# Nanobody variants against a DUF2187 domain-containing protein

The target is a DUF2187 domain-containing protein from Lactobacillaceae.

Target sequence: MMSETANQNSARNNAPIEVSKLGQPFKKDTHVTFIFHRHHFSGIVEKQLKNSAIIDFDQKFSQSNTAQELKQKVVISYSKLKLAK

Starting nanobody, numbered sequentially along the chain: QVQLVESGGGLVQAGGSLRLSCAASGSLSSFLLVGWYRQAPGKQRELVAAIIDGSHTNYADSVKGRFTISRGNAKNTVYLQMNSLSVEDTAVYYCAASRDAVMMDPALGSGDDYWGQGTQVTVSS

In silico complex, binder last:
Amino acid sequence: MMSETANQNSARNNAPIEVSKLGQPFKKDTHVTFIFHRHHFSGIVEKQLKNSAIIDFDQKFSQSNTAQELKQKVVISYSKLKLAK
Amino acid sequence: QVQLVESGGGLVQAGGSLRLSCAASGSLSSFLLVGWYRQAPGKQRELVAAIIDGSHTNYADSVKGRFTISRGNAKNTVYLQMNSLSVEDTAVYYCAASRDAVMMDPALGSGDDYWGQGTQVTVSS
């Protein structure tokens, strides 16, 4: 039988991330598009945070200046993401 | 608007520790990124540690296992515990916060970023 919580301080600082309503469509592995520095990009959601997601750039952008400068990852607020078709 | 004020810098022997503090004039809870950057003489400013979206921590490879970023209980203070310091850690350290910037590289910062004045950390051999 699972018992009670073990650590209230850790639970407050280490609680599971509660994804906001705007983030519900953008689960891990979802293909998304976004605009960054006035250019269109696409990528795959690596991890959801509360109000944003960590995105891996699609392979076709991997040699772009933007993706190389960002080490192939970018964090984008859900409000600025769209699902890729 | 928010103002950020760093403290806790100074001169320390190699192998020593320092704890940097950043006090915000308001709550940091609505910021997407809150963190620490540093700039050594003649080098570009670089990320040291950040709390992203209130919970996800990100560290530069050069400081992993030695530095720890944390927030105070009231969410208007950010700390950087720096252990096992070496001469290569000598730099001006800046507290930073952004509502919409999601930059892992400070050279790509946006106009919505807030920066402190910086605090000098000098590590002597």

All structures and binding effects here are predictions, and experiments might show something different.

## H56Y

When H56Y is introduced into the starting design, predicted binding improves. In CDR2, H56 rests against target L49 and I54. The pose shifts, and tyrosine keeps both contacts while also reaching target N13 and K47. The larger ring probably covers the hydrophobic patch better and extends to its polar rim. This variant becomes the parent.

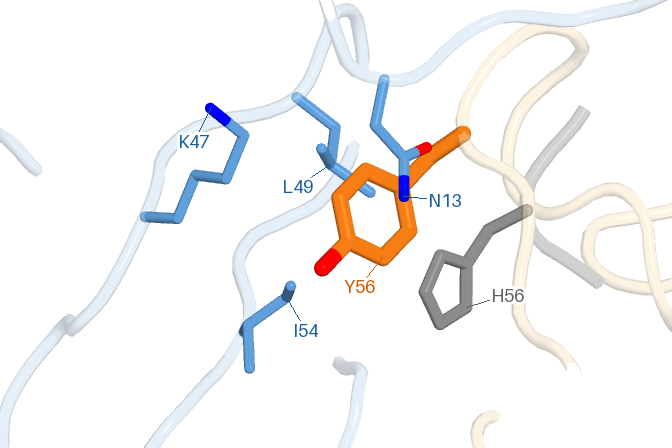
H56Y beside target N13, K47, L49 and I54, with the old side chain in gray, the new one in orange and target residues in blue. In every panel, a dashed line is a polar contact in that particular model; only those that persist from model to model count as bonds in the text.

## D53H

In the D53H variant, predicted recognition of the target is far poorer than in the parent. D53 in CDR2 sits against target L49 and N51 and hydrogen-bonds to the backbone of K50, N51 and S52, as well as the S52 side chain. With histidine, the binder cannot be placed reliably. A bulky ring probably cannot replace a compact carboxylate among these donors.

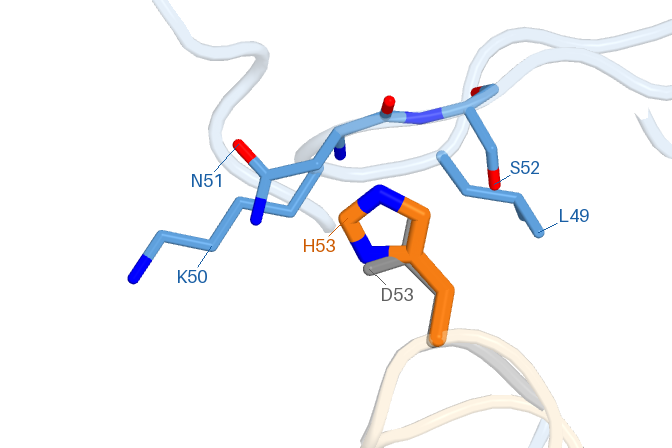
D53H laid onto the parent's pose, with target L49, K50, N51 and S52.

## Y56R

One would expect the Y56R variant to bind much more weakly than the parent. Tyrosine lies against target N13, K47, L49 and I54, whereas arginine yields no dependable complex. Losing the ring and bringing a positive charge near target K47 may both contribute.

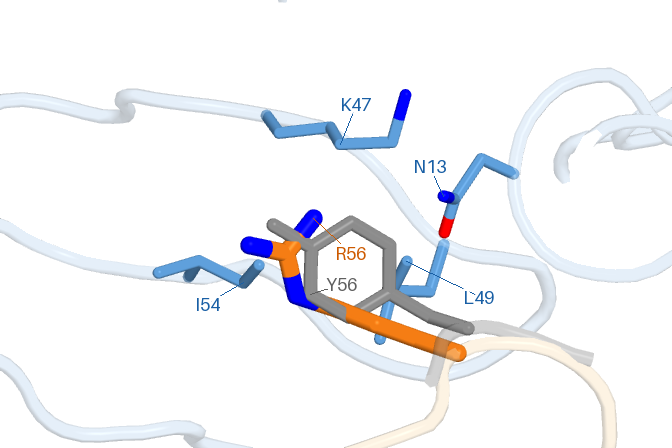
Y56R with target N13, K47, L49 and I54.

## T57N

With T57N, predicted affinity is about maintained. In the parent, CDR2 residue T57 hydrogen-bonds to target N13 through both backbone and side chain. Asparagine makes no lasting contact, which suggests that these bonds add little. The parent keeps T57.

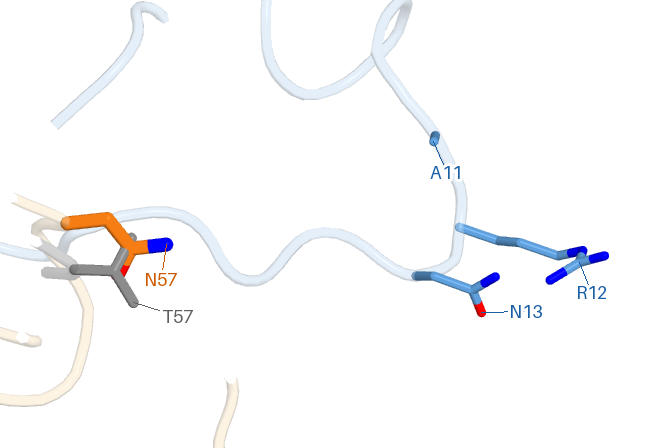
T57N with target A11, R12 and N13.

## T57S

When T57S is introduced into the parent, modelled binding is essentially unchanged. The pose shifts, and serine retains the backbone hydrogen bond to target N13 but loses the side-chain one. Neither that bond nor the threonine methyl appears important, and the substitution is not carried forward.

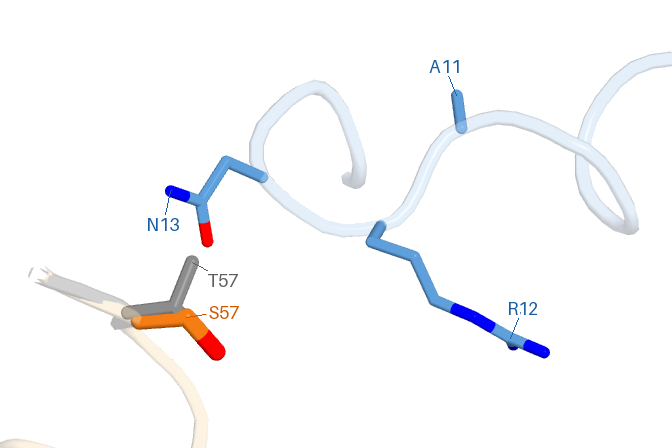
T57S with target A11, R12 and N13.

## I52L

In the I52L variant, predicted recognition is about equal to the parent's. I52 in CDR2 leans on target V75, while leucine only grazes L49, I54 and V75. This hydrophobic surface seems to tolerate either branching pattern. I52 stays.

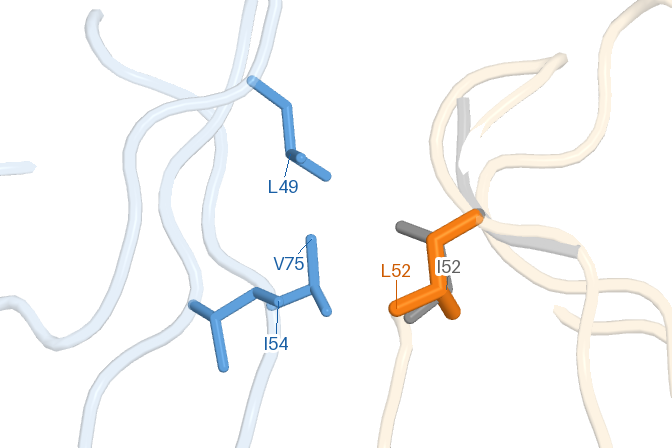
I52L with target L49, I54 and V75, the parent laid onto the new pose.

## L108Y

One would expect the L108Y variant to bind about as tightly as the parent. L108 in CDR3 contacts target E69 and L70 on a helix, and its backbone hydrogen-bonds to target H37. Tyrosine gives these up and lies against H37, apparently an even trade. L108 is retained.

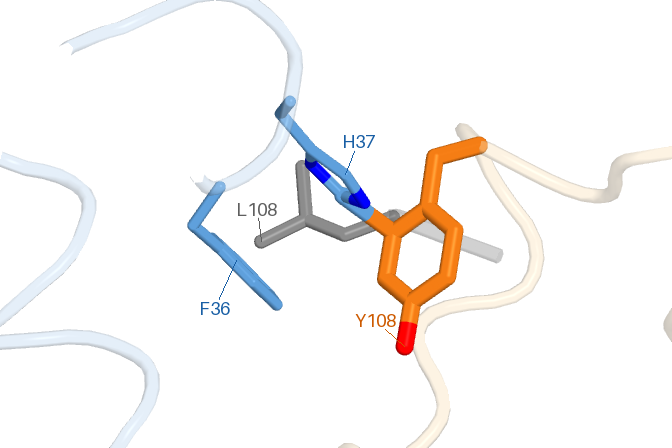
L108Y with target F36 and H37, the parent laid onto the new pose.

## D100E

With D100E, predicted affinity improves. D100 in CDR3 only brushes target K80, whereas glutamate hydrogen-bonds to target H37. The extra methylene plausibly lets the carboxylate reach a partner while preserving the negative charge. This variant, which also carries H56Y, becomes the parent.

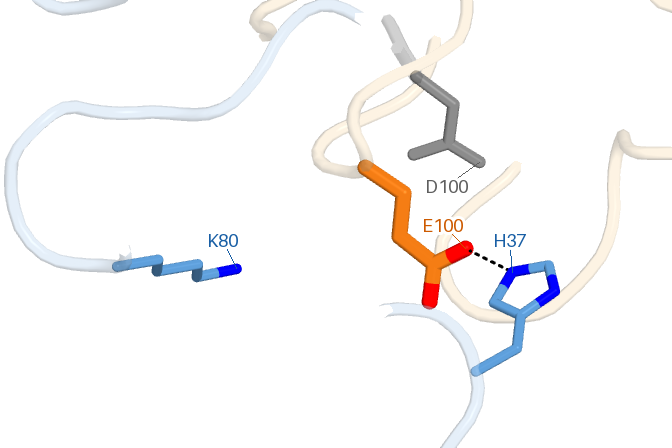
D100E with target H37 and K80.

## D53G

When D53G is introduced into the parent, predicted binding is greatly weakened. Glycine removes the side chain that hydrogen-bonds to target K50, N51 and S52, and no credible binding arrangement emerges. Since glycine adds no bulk, crowding alone cannot explain this position's sensitivity. The aspartate's own bonds appear to matter.

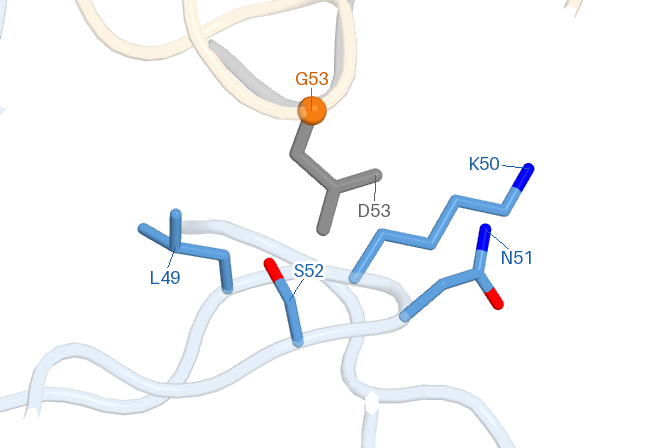
D53G laid onto the parent's pose, with target L49, K50, N51 and S52.

## Y59T

In the Y59T variant, computed recognition roughly matches the parent's. Y59 in CDR2 makes only glancing contact with target N9, and threonine has no persistent partner. The ring seems peripheral to the interface. The parent is unchanged.

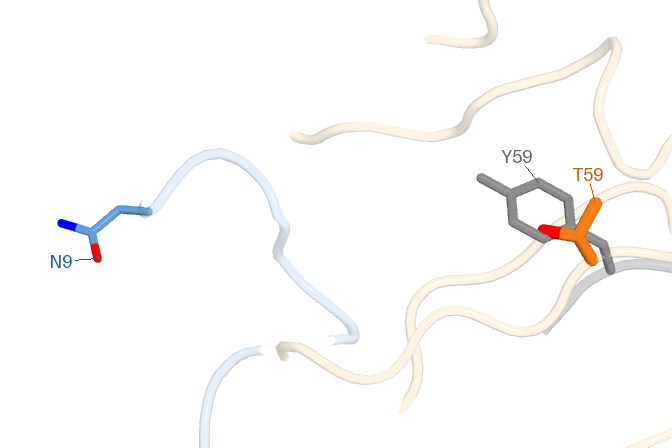
Y59T with target N9.

## Y56V

One would expect the Y56V variant to bind more weakly than the parent. Of tyrosine's target partners, N13, K47, L49 and I54, valine keeps only L49. The pose shifts, and binder T57 loses its hydrogen bonds to target N13. Valine is hydrophobic but probably too short to span this patch.

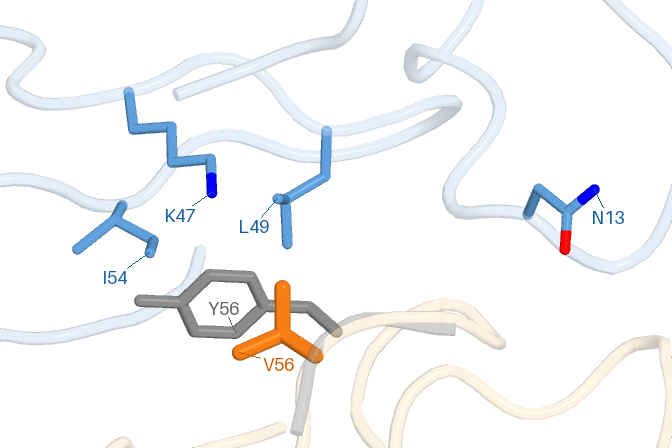
Y56V with target N13, K47, L49 and I54.

## Y56M

With Y56M, predicted affinity worsens. Methionine reaches target L49 and I54, as the original histidine does, but misses N13 and K47. Binder T57 again loses its bonds to N13. Because T57N sheds those bonds without a clear cost, reduced coverage at position 56 is the likelier cause. Y56 stays.

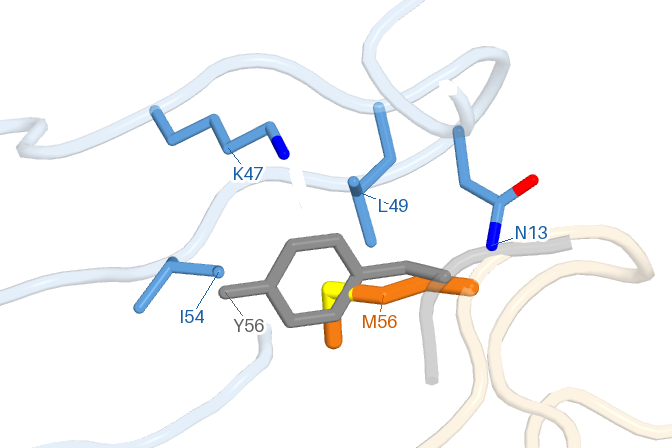
Y56M with target N13, K47, L49 and I54.

## D53T

When D53T is introduced into the parent, modelled binding is sharply weakened. Aspartate's hydrogen-bond network with target K50, N51 and S52 gives way to an uncertain placement of the binder. Threonine is small and polar, but a neutral hydroxyl probably cannot satisfy these donors as a carboxylate does.

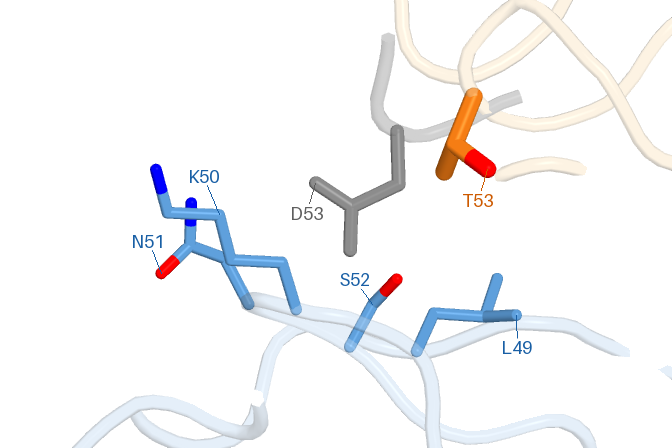
D53T with target L49, K50, N51 and S52.

## Y59L

In the Y59L variant, predicted recognition is on a par with the parent's. The faint contact with target N9 disappears and the pose shifts, with leucine finding no steady partner. As with threonine, the result suggests that this side chain contributes little. Y59 is retained.

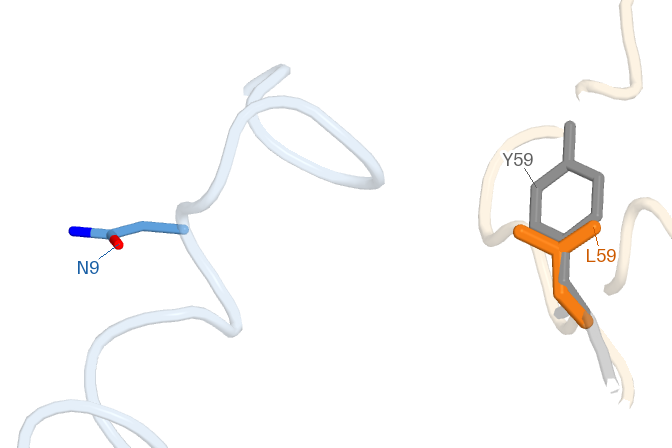
Y59L with target N9.

## E100R

One would expect the E100R variant to bind less tightly than the parent. Arginine still hydrogen-bonds to target H37, and binder T57 gains a contact with target R12, so the contacts do not explain the loss. Reversing the charge in the vicinity of target K80 is one possible cause. E100 stays.

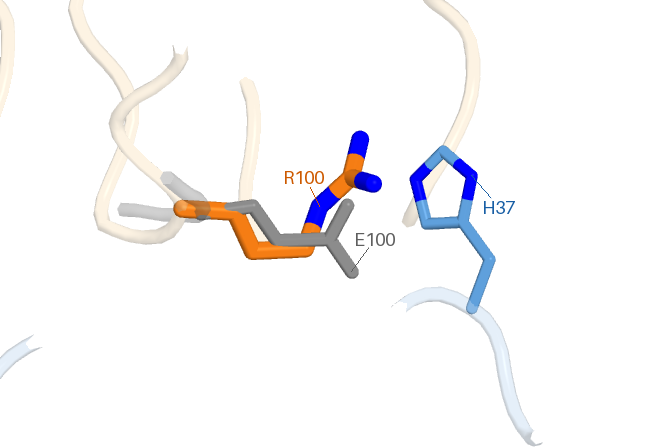
E100R with target H37.

## D105G

With D105G, predicted affinity improves. D105 in CDR3 sits against target E69 and L70, putting its negative charge close to that of E69. Glycine only skims E69, and binder A101 gains a backbone-to-backbone hydrogen bond with target V75. Relief of repulsion is a likely reason, and added flexibility may help the loop settle against the strand. D105G joins H56Y and D100E in the parent.

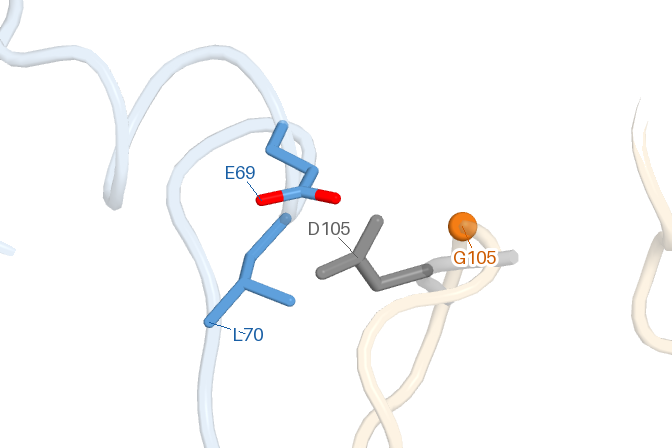
D105G with target E69 and L70.

## A101P

When A101P is introduced into the parent, predicted binding weakens. A101 in CDR3 touches target V75 and hydrogen-bonds to its backbone. Proline, which has no amide hydrogen to donate, instead meets target F36 and I76 in a shifted pose.

Binder V102 takes over the backbone bond to V75 but leaves target L70. Binder M103 exchanges target I54 for F36 and F57, and binder E100 loses its bond to target H37. The rearrangement seems to cost more than it recovers, and A101 stays.

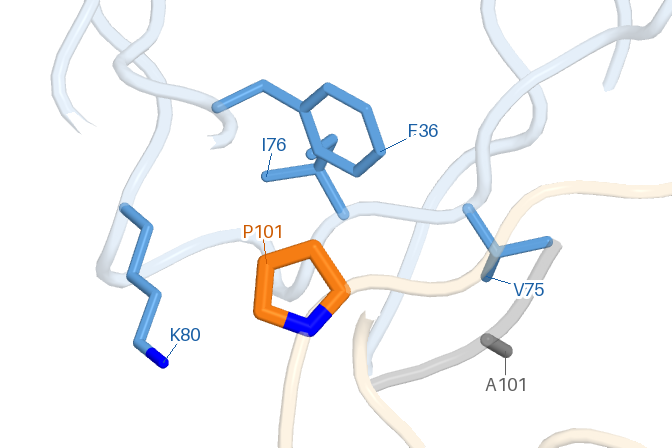
A101P with target F36, V75, I76 and K80, the parent laid onto the new pose.

## L32W

In the L32W variant, predicted recognition is far poorer than in the parent. L32 in CDR1 rests on target V75, while tryptophan lies against target N51, S52 and S77. The pose shifts, and binder A101 loses its backbone bond to V75. The indole is probably too large for the space beside this strand, and the parent keeps L32.

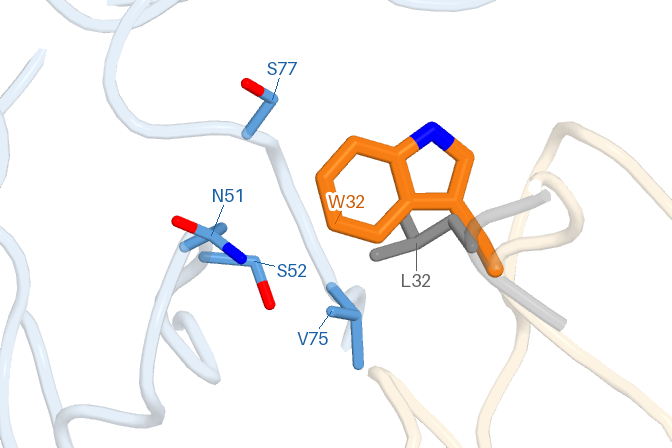
L32W with target N51, S52, V75 and S77.

## H56Y, D100E and D105G together

The best design carries H56Y, D100E and D105G. It is predicted to bind far better than the starting design, and its interface is modelled with confidence.

Final sequence: QVQLVESGGGLVQAGGSLRLSCAASGSLSSFLLVGWYRQAPGKQRELVAAIIDGSYTNYADSVKGRFTISRGNAKNTVYLQMNSLSVEDTAVYYCAASREAVMMGPALGSGDDYWGQGTQVTVSS

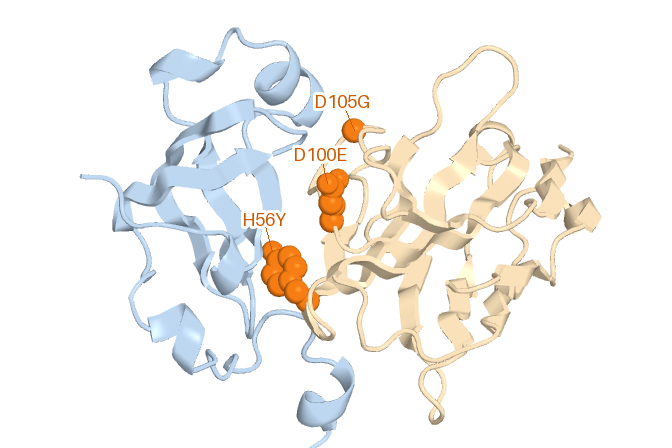
The whole final complex, with the target in pale blue, the binder in pale orange and the side chains that differ from the start as orange spheres.

## What the target wants from a binder

In CDR2, the predictions favor aspartate at position 53, where it hydrogen-bonds to target K50, N51 and S52. Histidine, glycine and threonine are all very costly there. At position 56 they favor tyrosine, whose large ring spans target L49 and I54 and reaches N13 and K47. Histidine, valine and methionine cover less, and arginine fares especially badly.

Around target V75, the predictions favor moderately sized aliphatic side chains at binder positions 32 and 52, together with an alanine at 101 whose backbone can pair with the strand. The rest of CDR3 does best with glutamate at 100, reaching target H37, and glycine at 105, near target E69. Binder V102 contacts target L70, M103 contacts target I54, K73 and V75, M104 contacts target K71, and framework T68 contacts target R12, but no variant tests these binder positions.

Binder positions 57, 59 and 108 tolerate the substitutions tried without benefiting from them. The predictions argue against replacing D53 or Y56, and against a bulky ring at 32, a positive charge at 100, proline at 101 or a negative charge at 105.